Minibinder design against a BLUF domain-containing protein

The target was a BLUF domain-containing protein from an unclassified Methyloligella.

Target sequence: MALFRLAYISTSTINGSPEDHRRELGAILLSARTNNEKAQITGALLATKDRFTQVLEGDRVAVEQTYARIAANPRHKDLTLLLAEEIQKREFPQWSMAYIDPTHTAEQAVAEVAQGLPVAGGASKLRGLLAMMADMVSEEKAPDVKTNAA

Starting binder sequence: SKPREAIEYLRRVLRRILKNPEKDEEELAKIEIYLILLFKDYLDEEDDFIRYMRGAKRSKTDEEFRKYLEKLLKLIDKAEAKIEEEIRREEER

A model of the two together, with the target as the first chain:
């Protein structure tokens, strides 16, 4: 069974106070982690005020179905798929959905990907952003309960 | 054959939608995946499928939606021509 990865950027529609944003994001993460565990999907989510950037890894059919459900989620719009590829191993094997707190550097990297839309330069900048996300996740404590991401 | 399968799928789905234009977020997401896979090695400024997909998603009328889907079909025709030329070159080696 071939492993598959896709990554997208979207515009957040979450409004309100910072507390409202954290609450809505928590709900998104809980749902994503629950569904991804069942589907043996791993990945990471970077959420800035304005944008979501997410990576999904797993069986191709499961990842495609999950992306389709994510595309229908009203908490974002203007979903743009920037990467879809077969992979040899997972980048986020320990996480059904790692959450990455935005840093100034991460916010700049997301902005550069968004500025690369349409395509020209966007894919190259997306790969740099994904590498940064992987580094940030590897610096955090692993969760007490590991995903079955093999 | 995978590129040919992607082309066949994309044409079938896009033509069906053009006959009865209704936006379906899940279906558009699947189209995006096939487009990325088709244009993986040709993802540059000449192939504007991302811009056309965004236009289709943002369209406010059936007429605007159809125009973007027709543009995607034309890009698929260009991709097919490039793919068939590559296959011919490989057969000549």
């Amino acid at each position: 069974m071939a492993l598959f990865r896709l990554a997208y950027i979207s515009t957040s529609t979450i409004n309100g106070s910072p507390e409202d944003h954290r609450r809505e994001l928590g709900a998104i993460l809980l749902s994503a982690r629950t569904n991804n565990e069942k589907a043996q999907i791993t990945g990471a989510l970077l959420a800035t005020k304005d944008r979501f950037t997410q990576v999904l890894e797993g069986d191709r059919v499961a990842v495609e179905q999950t992306y389709a459900r994510i595309a229908a989620n009203p908490r974002h719009k203007d979903l743009t798929l920037l990467l879809a590829e077969e992979i040899q191993k997972r980048e986020f094997p320990q996480w059904s959905m790692a959450y990455i707190d935005p840093t100034h550097t991460a916010e700049q990297a997301v902005a550069e990907v968004a500025q690369g839309l349409p395509v020209a330069g966007g894919a190259s900048k997306l790969r740099g952003l994904l590498a940064m996300m992987a580094d940030m996740v590897s610096e955090e404590k692993a969760p007490d309960v590991k995903t079955n991401a093999a | 054959s995978k590129p040919r399968e992607a082309i066949e799928y994309l044409r079938r789905v896009l033509r069906r939608i053009l006959k009865n234009p209704e936006k379906d977020e899940e279906e558009l997401a699947k189209i995006e995946i096939y487009l990325i896979l088709l244009f993986k090695d040709y993802l540059d400024e000449e192939d504007d499928f991302i811009r056309y997909m965004r236009g289709a998603k943002r369209s406010k009328t059936d007429e605007e939606f159809r125009k973007y889907l027709e543009k995607l079909l034309k890009l698929i025709d260009k991709a097919e021509a490039k793919i068939e030329e590559e296959i011919r070159r490989e057969e000549e080696r």

All structures and outcomes here were predicted rather than measured, and real binding may differ.

1. E25P/I36H scored far above the starting design. Both replacements lay in binder helix 2. Pro25 rested against target Ala72, as Glu25 had. Ile36 had lain along the target strand from Leu81 to Ala84; His36 gave up Leu83 but added a hydrogen bond to the Leu81 backbone. That bond or proline's rigidity may have helped, though their effects could not be separated. Both were carried forward.

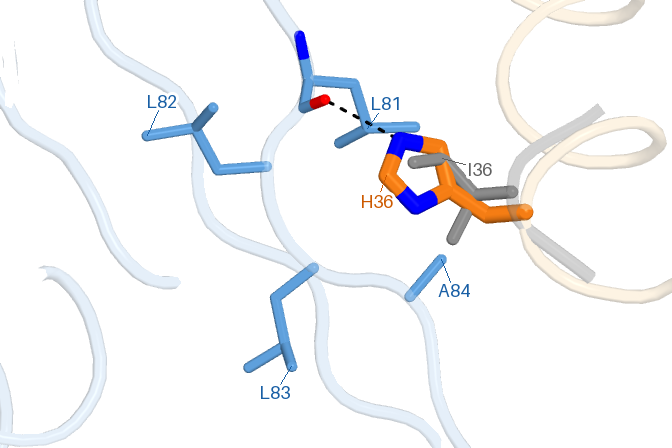
I36H beside target Leu81 to Ala84, with the old side chain gray, the new one orange and target residues blue. Here and below, any dashes link polar atoms that lie close in one sampled model; a bond that most other predictions lack is treated as absent in the text.

2. Y34K/L37I was predicted to be neutral and was not kept. In binder helix 2, Tyr34 had only grazed target Arg60, and Lys34 found no lasting partner. Ile37 preserved leucine's contact with target Phe4 and also reached Arg60, suggesting that either aliphatic side chain suited this spot. A salt bridge also appeared between binder Lys40 and target Glu85, without net benefit.

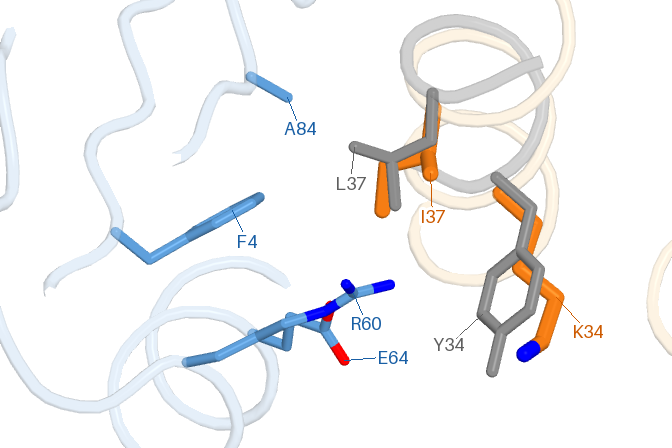
L37I and Y34K with target Phe4, Arg60, Glu64 and Ala84.

3. E26N/H36Y scored below the best design so far and was dropped. Asn26 in binder helix 2 touched target Ala68, as glutamate had. Tyr36 covered target Leu81 to Ala84 and hydrogen-bonded to the backbone of Leu82 instead of Leu81, while binder Arg51 lost target Pro118. These shifts did not clearly explain the decline.

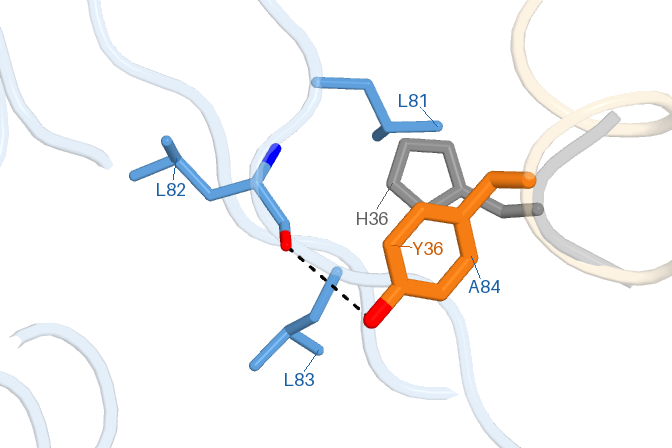
H36Y with target Leu81 to Ala84.

4. D47E/K57R was predicted to be beneficial, and both replacements, in binder helix 3, were kept. Asp47 had lacked a stable partner, whereas the longer Glu47 hydrogen-bonded to the backbone of target Gly121. Arg57 retained lysine's hydrogen bond to the backbone of target Leu79 and also leaned against that loop residue. Either addition could have contributed.

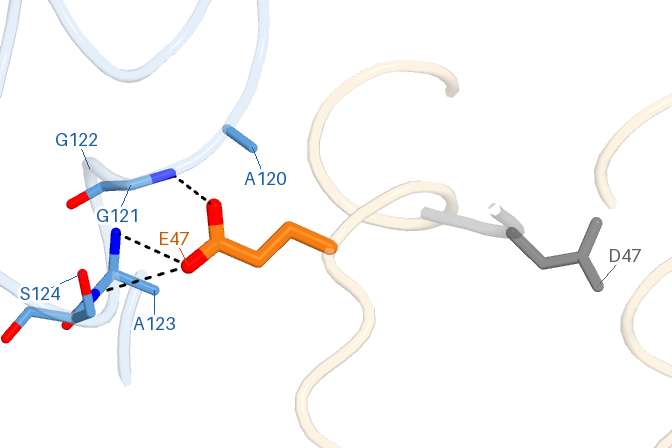
D47E near target Ala120 to Ser124, with the old binder laid onto the new pose.

5. E26K/I50Y was predicted to bind more weakly and was set aside. Binder Lys26 kept target Ala68 and added Ala72. In helix 3, Ile50 had only brushed the target, while Tyr50 pressed against its Thr80, Leu82 and Ala120. Binder Glu47 lost its bond to target Gly121, and binder Arg54 lost target Leu117, so the larger ring may have displaced the neighboring loop.

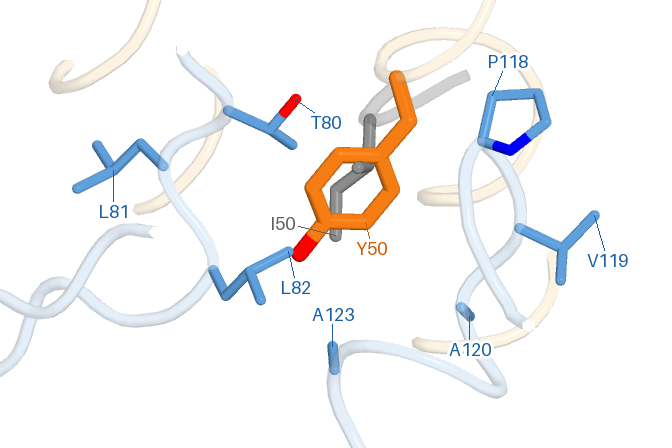
I50Y with target Thr80 to Leu82, Pro118 to Ala120, and Ala123.

6. A29V/E32V was predicted to be strongly deleterious and was rejected. In binder helix 2, Ala29 had sat against target Tyr67, while Glu32 had hydrogen-bonded to Tyr67 and the Leu81 backbone. The candidate could not be placed reliably on the target. Valine's side chain cannot make those bonds and might also have crowded position 29.

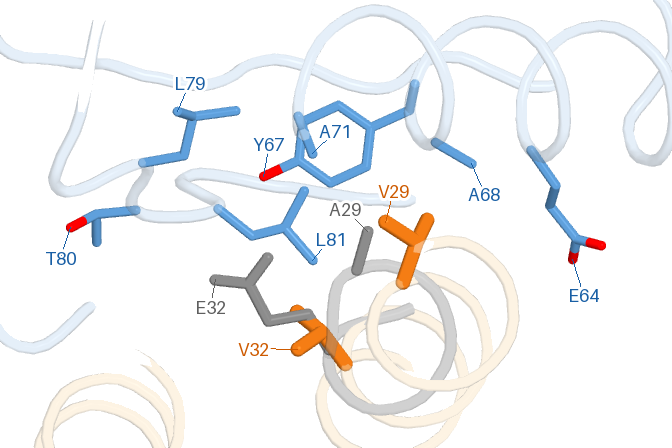
A29V and E32V with target residues including Tyr67, Ala68 and Leu81.

7. I50V/R57Y scored far below the best design so far and was discarded. Binder Tyr57 only skimmed target Leu79, losing arginine's backbone hydrogen bond. Val50 traded isoleucine's faint contacts for target Pro118, and binder Glu47 exchanged its bond to target Gly121 for contact with Val119. The lost polar contacts plausibly contributed.

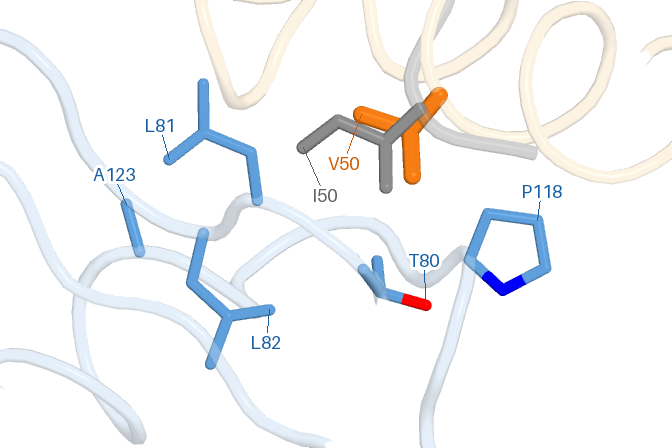
I50V with target Thr80 to Leu82, Pro118 and Ala123.

8. E26Y/A29K was predicted to be very harmful and was not kept. Binder Glu26 and Ala29 had faced Ala68 and Tyr67 on the target helix, but the new binding arrangement was too uncertain to interpret. A long, charged lysine may not have fitted where alanine lay, although Tyr26 could have shared the blame.

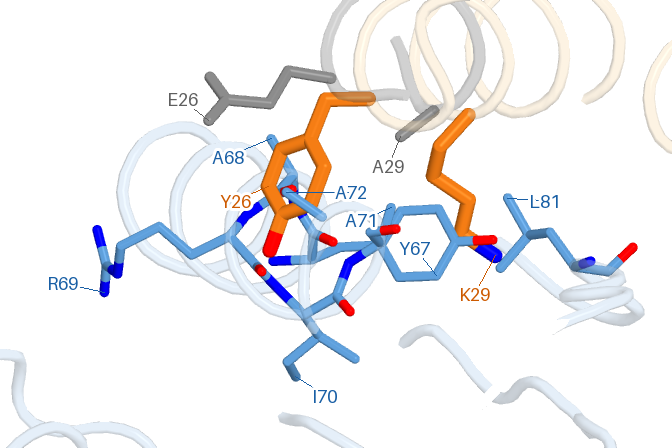
E26Y and A29K, laid onto the earlier design's pose, with target Tyr67 to Ala72 and Leu81.

9. E26W/H36L was predicted to bind much more weakly and was dropped. Binder Trp26 spread beyond target Ala68 to Arg69 and Ala72. Leu36 covered the target strand but lacked histidine's backbone bond. Other nonpolar contacts appeared, while binder Glu47 and Arg54 lost target Gly121 and Leu117, respectively. The broader packing apparently did not compensate.

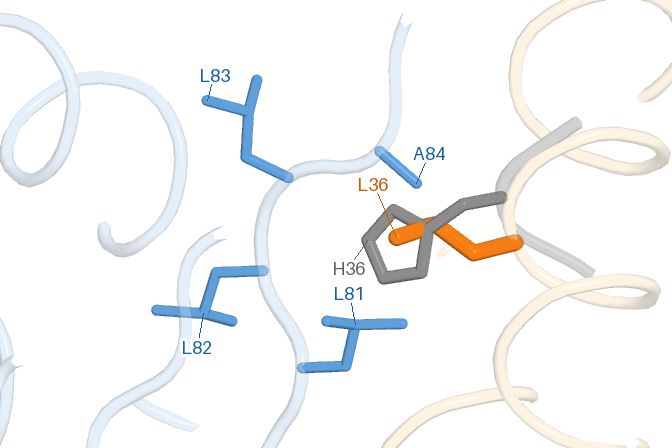
H36L with target Leu81 to Ala84.

10. R51Y/R57V was predicted to be deleterious, and neither replacement was retained. Tyr51 in binder helix 3 met target Pro118 just as arginine had. Binder Val57 touched target Asp78 but lost both the packing and the hydrogen bond with Leu79. As in candidate 7, this suggested that position 57 favored a long, basic hydrogen-bond donor.

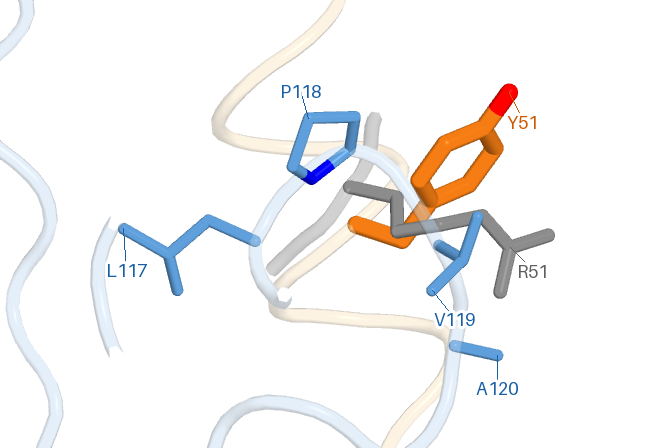
R51Y with target Leu117 to Ala120.

11. E32F/E47T scored far below the best design so far and was rejected. No dependable model of the complex emerged. Binder Phe32 could not reproduce glutamate's hydrogen bonds to target Tyr67 and Leu81, a likely cost, and Thr47 may have been too short to reach target Gly121.

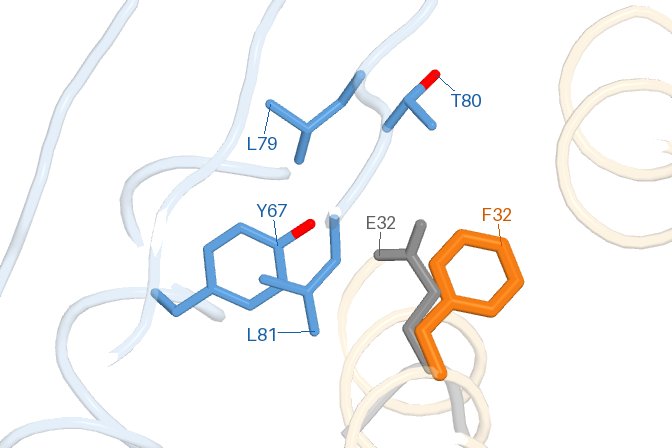
E32F, laid onto the earlier design's pose, with target Tyr67 and Leu79 to Leu81.

12. E32K/R58K was predicted to be strongly harmful and was discarded. Its placement was again uncertain. Arg58 in binder helix 3 had formed a salt bridge with target Asp78, which lysine could in principle preserve. Lys32 was the likelier cause, since it put a positive donor where glutamate had accepted hydrogen bonds.

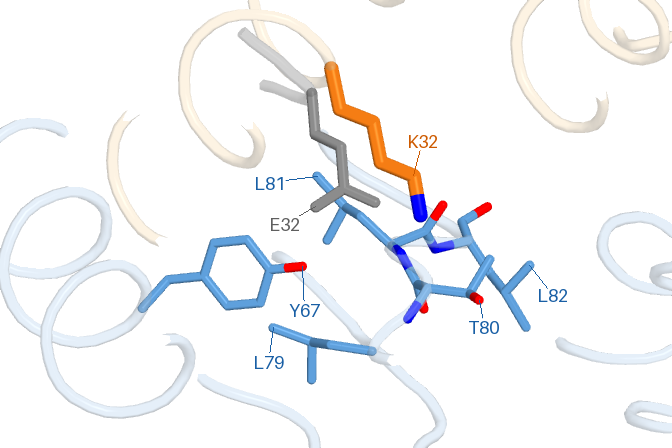
E32K, laid onto the earlier design's pose, with target Tyr67 and Leu79 to Leu82.

13. Y34K/H36F was predicted to bind more tightly and became the best design so far. Binder Phe36 gave up histidine's hydrogen bond but covered target Leu81 to Ala84. Lys34 sat near target Arg60, an ordinarily unfavorable pairing of like charges. Binder Lys30, Leu37 and Glu47 gained target Ala68, Ala84 and Pro118, respectively, while the links to target Gly121 and Leu117 disappeared, so those were evidently dispensable. Because Y34K had been part of a neutral pair, phenylalanine on the hydrophobic strand seemed the likelier contributor, though it was never tested alone.

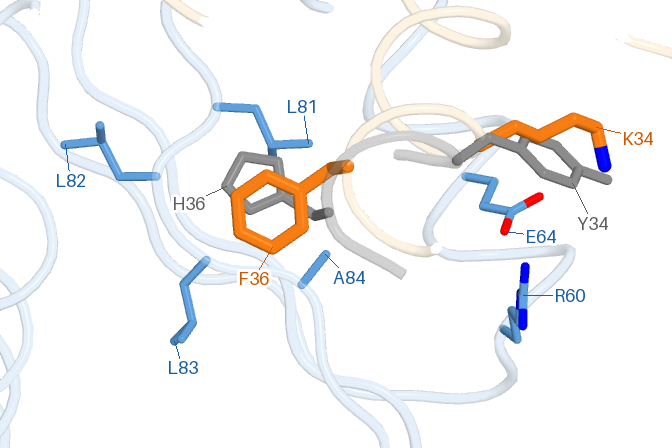
H36F and Y34K with target Arg60, Glu64 and Leu81 to Ala84.

14. F36H/I50Y scored below the best design so far and was not adopted. Binder His36 lost target Leu82 and hydrogen-bonded to the Ala84 backbone. Tyr50 touched target Thr80 and Pro118, as Ile50 had, but binder Arg54 lost its hydrogen bond to Thr80. Poorer strand coverage or crowding by tyrosine could have been responsible.

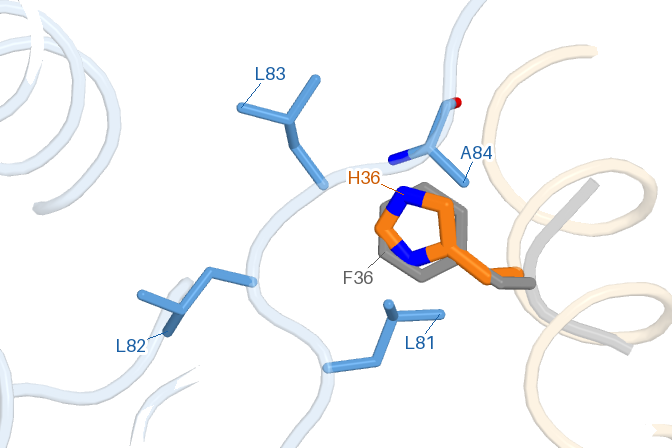
F36H with target Leu81 to Ala84.

15. P25A/E47D was predicted to be harmless but offered no gain, so it was not kept. Binder Ala25 still met target Ala72, and Asp47 maintained glutamate's contacts with target Pro118 and Val119. Neither proline's rigidity nor glutamate's reach appeared essential in this background.

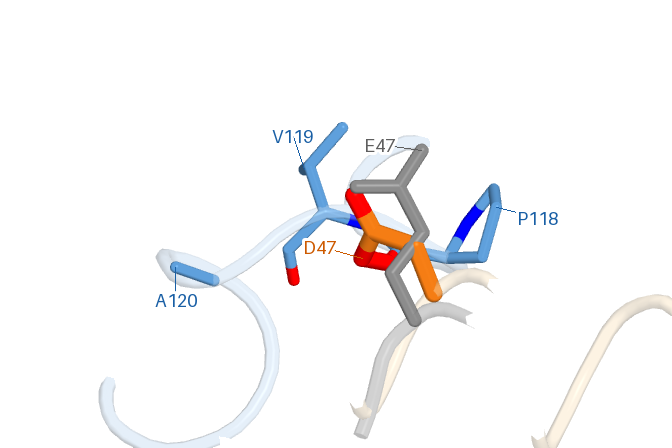
E47D with target Pro118 to Ala120.

16. E26K/R54M scored about level with the best design so far, which stayed unchanged. Binder Lys26 added target Ala72 to the existing Ala68 contact. Met54 lost arginine's hydrogen bond and only grazed target Thr80 and Leu117. Either both changes mattered little or their effects cancelled.

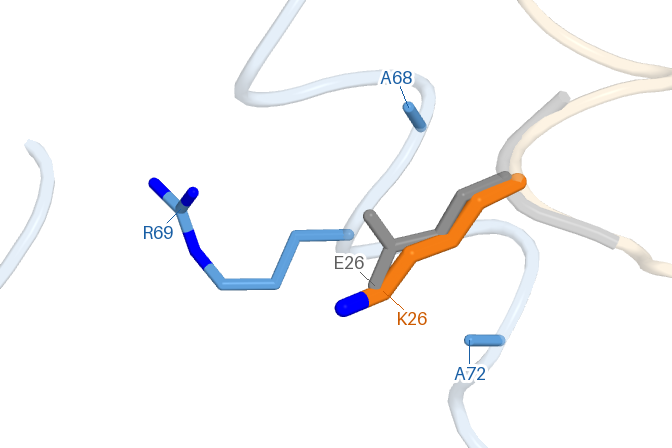
E26K with target Ala68, Arg69 and Ala72.

The best design overall was candidate 13, carrying E25P/Y34K/I36F/D47E/K57R relative to the start. It scored far above the starting design, and its interface was predicted with confidence.

Final binder sequence: SKPREAIEYLRRVLRRILKNPEKDPEELAKIEIKLFLLFKDYLDEEEDFIRYMRGARRSKTDEEFRKYLEKLLKLIDKAEAKIEEEIRREEER

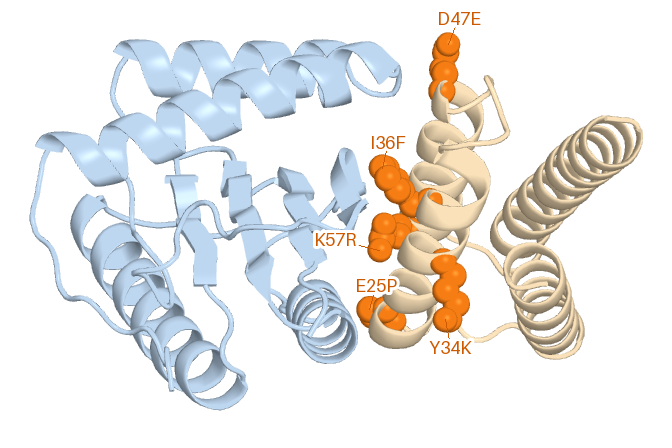
The final complex, with the target pale blue, the binder pale orange and side chains that differ from the start as orange spheres.

The predictions favored a binder whose helix 2 covered the target's Tyr67 helix and Leu81 to Ala84 strand. Binder Glu32, bonded to target Tyr67 and the Leu81 backbone, appeared central, alongside a small Ala29. Every candidate that altered either scored far lower, although replacements always came in pairs. Phenylalanine appeared best at binder position 36, where candidates with tyrosine or leucine fell behind despite similar coverage. Aliphatic binder residues at 33 and 37 completed this face against target Leu6 and Phe4.

On binder helix 3, the predictions favored a long, basic donor at 57 for the target Leu79 backbone and isoleucine at 50, with Arg58 paired to target Asp78. Binder positions 25, 34, 47 and 54 tolerated some variation. The choices to avoid, judging from these paired replacements, were nonpolar or positive side chains at 32, anything larger than alanine at 29, bulky aromatics at 26 or 50, and valine or tyrosine at 57.